The target is a DUF4878 domain-containing protein, or possibly one domain of it, and the binder is a nanobody (VHH) of 118 residues.

Target sequence: MKHLVICSLVLLFISCSQTKNLSPAETATIVAKSFFTKDEPVLKKHTTAEGYSSLITVQNMMPDSDKVIEVEILDEAIDKEIAWVKYKTTYDGKPGVFKLVKDNGQWMVTSKGPRERGPF

Starting nanobody: ELQLVESGGGLVQAGGSLTVSCAASGRTFDIELMGWSRQAPGKERELVAVIIGAGTINYADTVKGRFTISRDNAKNTLYLQMNSLKPEDTAMYYCAAQMDRSINYLYWGQGTQVTVSG

Residues are numbered sequentially along each chain, without an antibody numbering scheme. The site on the target combines hydrophobic residues from helices and strands, including F35, F36, L55, V58, M61, Y87 and F98, with loops that carry the charged D92, K94, K112, R115 and R117.

Nothing here is measured: the structures are computed, and every verdict on binding is a prediction drawn from them. Each trial mutates the best design so far, called the parent, and is compared with it.

## Trial 1: I52R and Y105W

Is the variant with I52R and Y105W going to bind the target worse? Yes, it is predicted to.

In the parent, I52 in CDR2 rests against target M62 and P63, and Y105 in CDR3 lies on target P114. The variant cannot be placed reliably, so its contacts are unknown. A charge beside nonpolar residues or an oversized ring could be responsible, but the two mutations cannot be judged separately. Neither is kept.

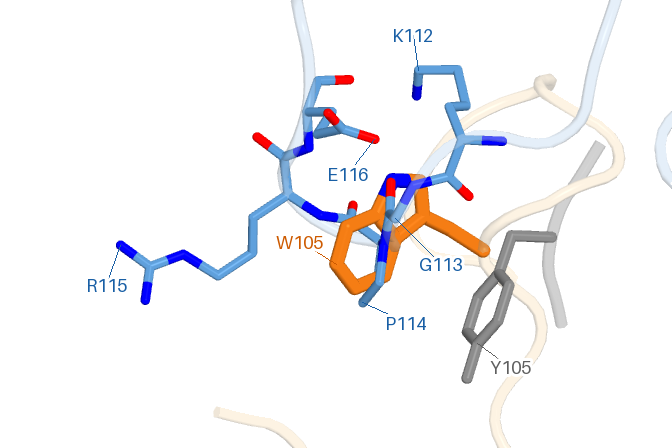
Y105W, overlaid on the parent's pose near target G113, P114 and R115, with the old side chain gray, the new one orange and target residues blue. In every panel, a dashed line is a polar contact in that particular model; the text counts only contacts that most of the models share.

## Trial 2: G35W

Is the G35W variant worth pursuing? No, its predicted binding is worse.

G35 in CDR1 just grazes target M61, and with tryptophan there the model finds no dependable arrangement of the complex. A spot occupied by glycine may simply lack room for so large a side chain. The parent stays.

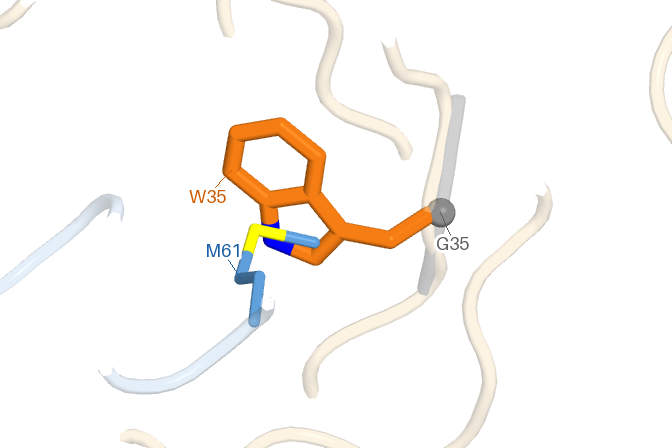
G35W, overlaid on the parent's pose beside target M61.

## Trial 3: S102D

Is S102D a favourable change for binding? Yes, the prediction is favourable.

S102 in CDR3 forms a hydrogen bond with target K112, and aspartate turns this into a salt bridge. A short acidic side chain facing lysine plausibly explains the gain, even though binder R101 loses its salt bridge to target D92. S102D is carried forward.

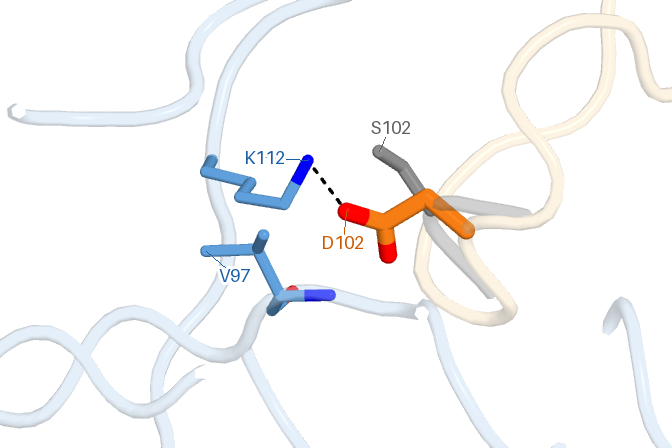
S102D with target V97 and K112.

## Trial 4: L33A

Is L33A neutral as far as binding goes? No, it is predicted to be detrimental.

L33 in CDR1 makes only glancing contact with target M62, whereas alanine sits against target M61. Other contacts shift too: binder L47 moves from target M61 to N60, and binder R27 no longer rests on target R115. Leucine's bulk may help set how the nanobody sits, though the contacts give no clear cause. Leucine stays.

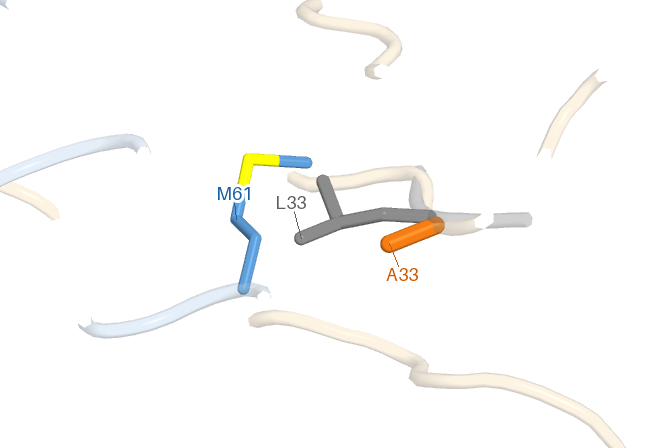
L33A beside target M61, with the parent overlaid on the variant's pose.

## Trial 5: Y107F

Will the Y107F variant bind worse? No, it is expected to bind about equally.

Either ring at this CDR3 position lies against target P114, which suggests that the tyrosine hydroxyl adds little. Elsewhere, binder W108 gains contact with target T57, while binder R101 comes near the similarly charged target K94. The parent keeps its tyrosine.

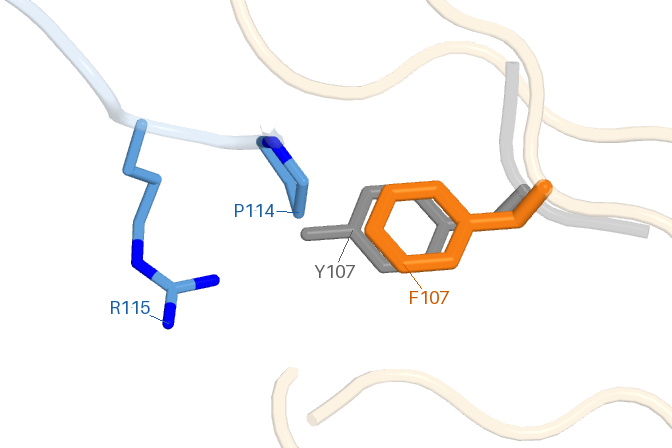
Y107F with target P114 and R115.

## Trial 6: I103L

Is I103L worth pursuing for binding? Yes, the variant is predicted to bind better.

I103 in CDR3 sits in a hydrophobic pocket, against target F35, F36, L55 and F98. Leucine keeps the phenylalanines and exchanges L55 for target Y87. It is the same size but branches farther from the backbone, which may suit this aromatic lining.

Salt bridges also form from binder D100 to target R117 and from binder R101 to target D92, and these may contribute. I103L joins the parent.

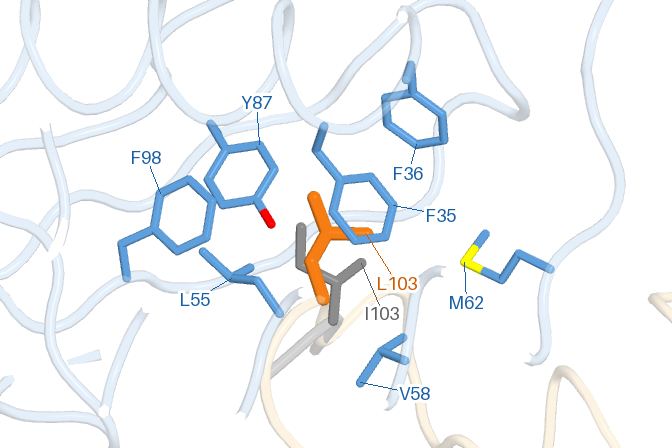
I103L among target F35, F36, L55, Y87 and F98.

## Trial 7: D100R and N104H

Do D100R and N104H together favour binding? No, the pair is predicted to be strongly unfavourable.

Both positions are in CDR3. Arginine at 100 replaces a salt bridge to target R117 with a positive charge near target K94. N104 touches target S54 and L55 and hydrogen-bonds to the backbone of target T110; histidine contacts target L55, F98 and K112 but lacks that bond. Repulsion and the missing bond are both plausible costs, in unknown proportion. Both mutations are dropped.

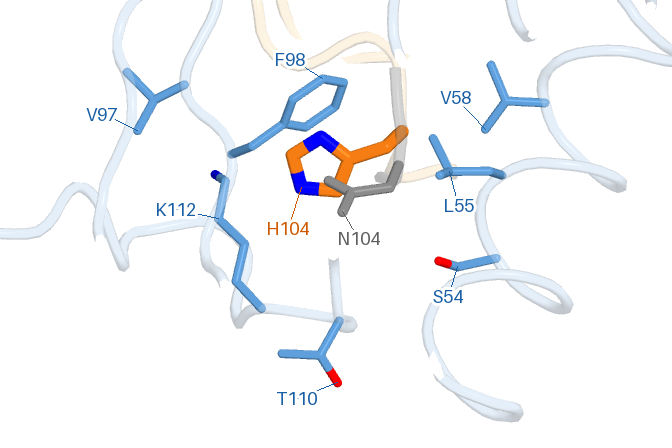
N104H with target S54, L55, F98, T110 and K112.

## Trial 8: R101G

Is R101G a neutral change for binding? No, it is computed to be beneficial.

R101 in CDR3 lies against target M62 and K94 and forms a salt bridge with target D92. Glycine gives all that up, yet keeps the backbone hydrogen bonds to target Y87 and P95. Binder L33 gains contact with target M61, binder E32 comes close to the likewise acidic target D92, and binder D100 loses its bridge to target R117.

These contacts do not explain the gain. Possibly glycine's flexibility lets the loop make its backbone bonds with less strain. R101G is kept.

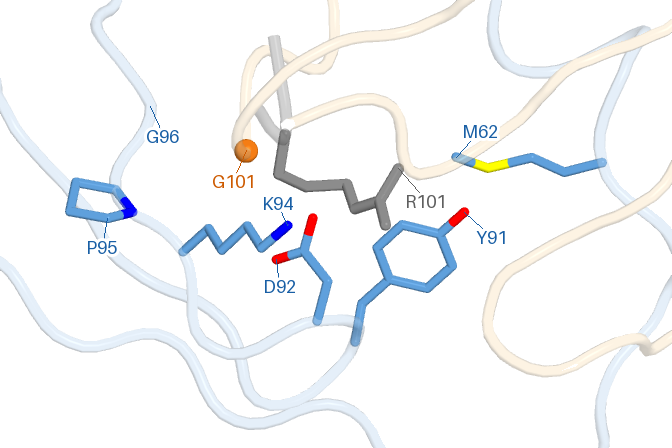
R101G with target M62, D92, K94 and P95.

## Trial 9: I52W

Is the I52W variant going to bind worse? Yes, far worse, according to the prediction.

Isoleucine and tryptophan both contact target P63 and Y91 from CDR2. However, binder G101 loses its backbone hydrogen bond with target P95, and binder R27 approaches the positive target R115. The bulky double ring may nudge the nanobody out of position. The parent is unchanged.

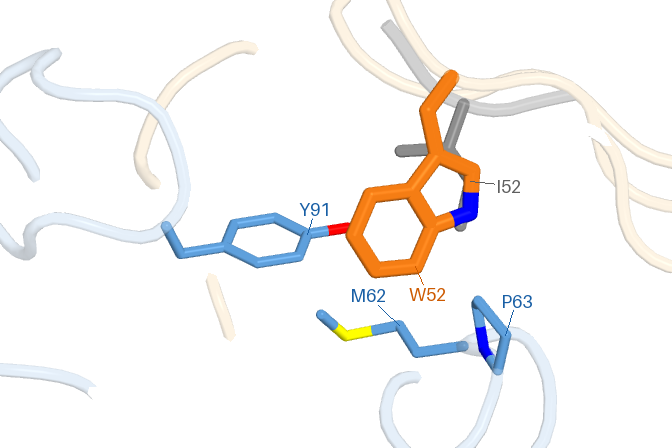
I52W with target M62, P63 and Y91.

## Trial 10: E32N and I52Y

Is the variant with E32N and I52Y worth pursuing? Yes, its predicted binding is far better.

E32 in CDR1 forms a salt bridge with target K94 but also presses its negative charge against target D92. Neutral asparagine hydrogen-bonds to D92 and still touches K94, which probably relieves repulsion. Tyrosine at 52 keeps the contacts with target P63 and Y91, and its single ring may fit where tryptophan does not.

Binder L103 also gains target M62, while binder D102 loses a hydrogen bond to the target V97 backbone and a salt bridge to target R117. Neither mutation is tested alone, so the credit belongs to the pair, and both are carried forward.

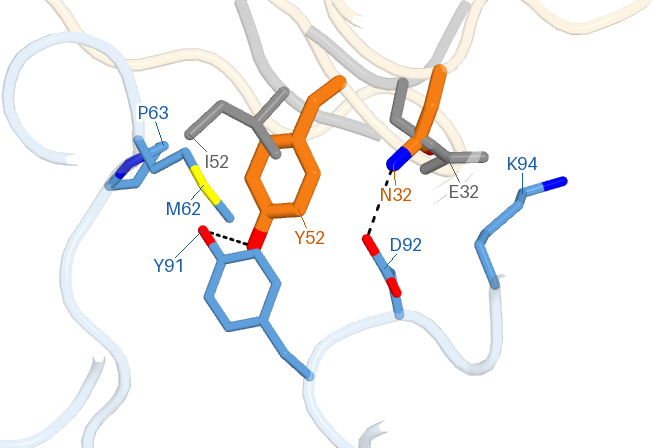
E32N and I52Y with target P63, Y91, D92 and K94.

## Trial 11: V50W

Would V50W be favourable for binding? No, it is modelled as highly unfavourable.

V50 in CDR2 only brushes target M61 and P63. Tryptophan lies against M61 and hydrogen-bonds to its backbone, and further contacts appear elsewhere, although binder L33 loses target M62. The added contacts do not account for so large a setback; crowding is one possible cause. Valine stays.

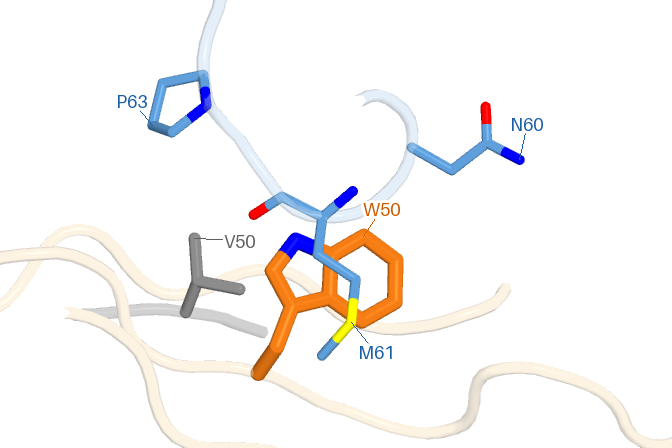
V50W with target N60, M61 and P63.

## Trial 12: Q98N

Is Q98N neutral for binding? No, the prediction is that it does harm.

Q98 in CDR3 is at the edge of contact with target V58 and M62, and the shorter asparagine settles against V58. Binder D100 gains a salt bridge to target K94, but binder N32 loses target D92 and K94, and binder G101 loses its backbone bond to target Y87. The cost may lie in these indirect changes. Q98N is set aside.

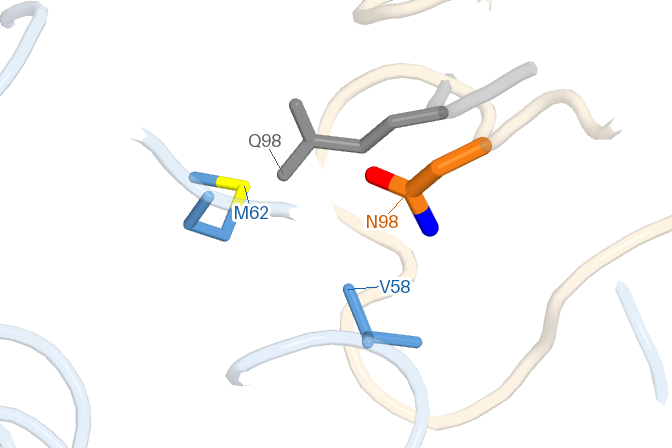
Q98N with target V58 and M62.

## Trial 13: L33V and L103P

Will L33V with L103P make binding worse? Yes, it is predicted to be much worse.

In the parent, L33 touches target M61 and M62. L103 nestles among target A32, F35, F36, M62, Y87 and F98, and its backbone hydrogen-bonds to Y87. The variant yields no trustworthy pose. Proline reaches less far, restricts the backbone and has no amide hydrogen, making it a natural suspect, but shortening residue 33 also hurts in trial 4. Neither mutation is kept.

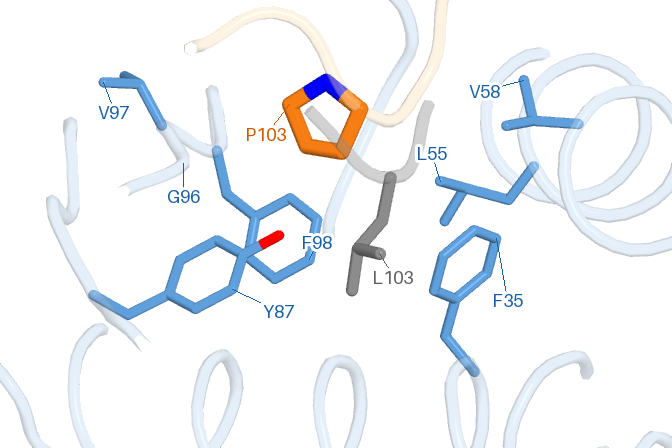
L103P with target F35, L55, Y87 and F98.

## Trial 14: D100E

Is D100E worth taking further? No, the variant is expected to bind worse.

D100 in CDR3 now only skims target K94, P95 and R117. The longer glutamate lies against K94, while binder N32 loses target D92 and K94, and binder G101 loses its bond with target P95. With the charge unchanged, the extra length may be what disturbs these neighbours. Aspartate stays.

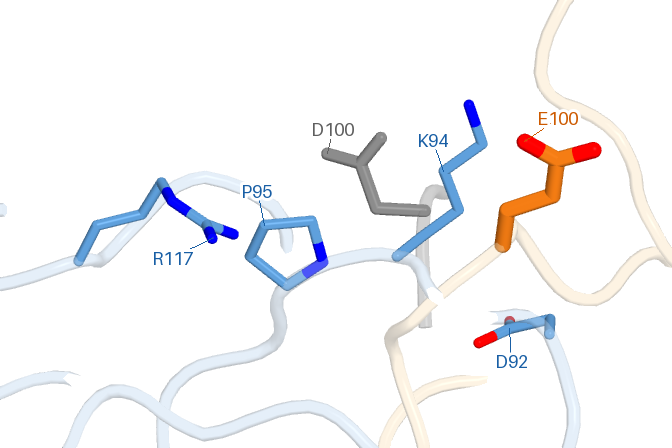
D100E with target D92, K94, P95 and R117.

## Trial 15: N104A

Is N104A a favourable mutation for binding? No, it carries a large predicted penalty.

N104 contacts target L55 and F98 and hydrogen-bonds to the backbone of target T110. Alanine retains only L55. Binder N32 again loses its partners and binder G101 its bond with target P95, though binder D100 gains a salt bridge to target K94. The T110 bond is also absent in the N104H variant, which supports the inference that it matters. Asparagine is retained.

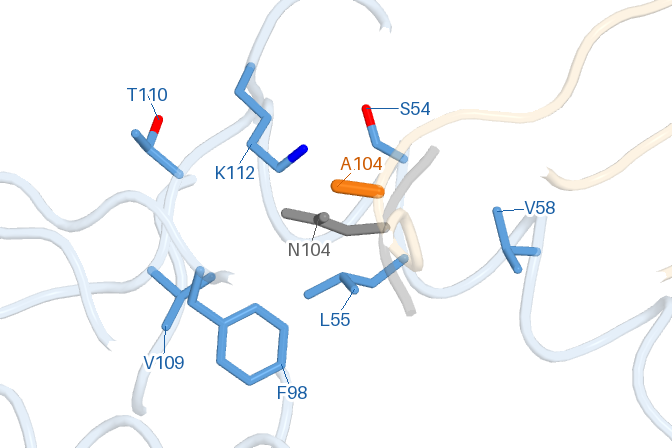
N104A with target L55, F98 and T110.

## Trial 16: D102E

Is D102E neutral as far as binding goes? No, it is computed to be detrimental.

D102 forms a salt bridge with target K112, and glutamate reaches both K112 and target R117. Yet binder D100 comes near the negative target D92, binder N32 loses target D92 and K94, and binder G101 loses its bond with target P95. The longer side chain may win its extra bridge at the expense of the loop's fit. The parent stands.

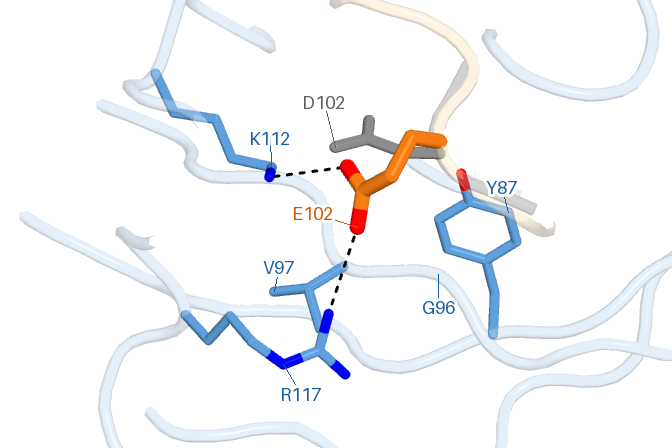
D102E with target V97, K112 and R117.

## The resulting design

The best design overall comes from trial 10 and carries E32N, I52Y, R101G, S102D and I103L. It is predicted to bind far better than the starting nanobody, and its interface is modelled with confidence.

Final nanobody: ELQLVESGGGLVQAGGSLTVSCAASGRTFDINLMGWSRQAPGKERELVAVIYGAGTINYADTVKGRFTISRDNAKNTLYLQMNSLKPEDTAMYYCAAQMDGDLNYLYWGQGTQVTVSG

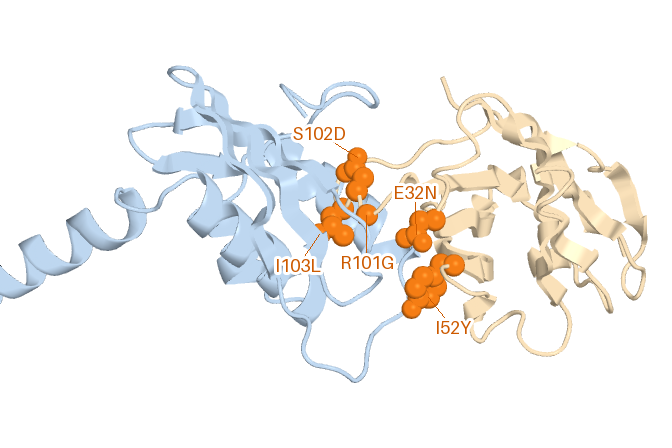
The whole final complex, with the target pale blue, the binder pale orange and the side chains that differ from the start as orange spheres.

## What this target wants from a binder

The predictions favour an interface built around binder residues 101 to 104. Glycine suits 101, where the backbone bonds to target Y87 and P95. Aspartate at 102 faces target K112 and does better than serine or glutamate. Leucine at 103 occupies the aromatic pocket, and asparagine at 104 reaches the backbone of target T110.

Around this core, they favour neutral N32 beside target D92 and K94 together with Y52 against target P63 and Y91, a benefit seen only as a pair. Binder L33, L47 and L106 cover target M61, and binder Y105 and Y107 lie on target P114, with phenylalanine serving about as well at 107.

They argue against tryptophan at binder positions 35, 50 and 52, alanine at 33 or 104, shortening Q98, and lengthening either aspartate at 100 or 102. Arginine at 52 or 100, valine at 33, proline at 103, histidine at 104 and tryptophan at 105 are suspect, but are tested only in pairs. An added contact is a poor guide by itself, since several variants gain one and still lose predicted binding as the hydrogen bonds of binder N32 or G101 come apart.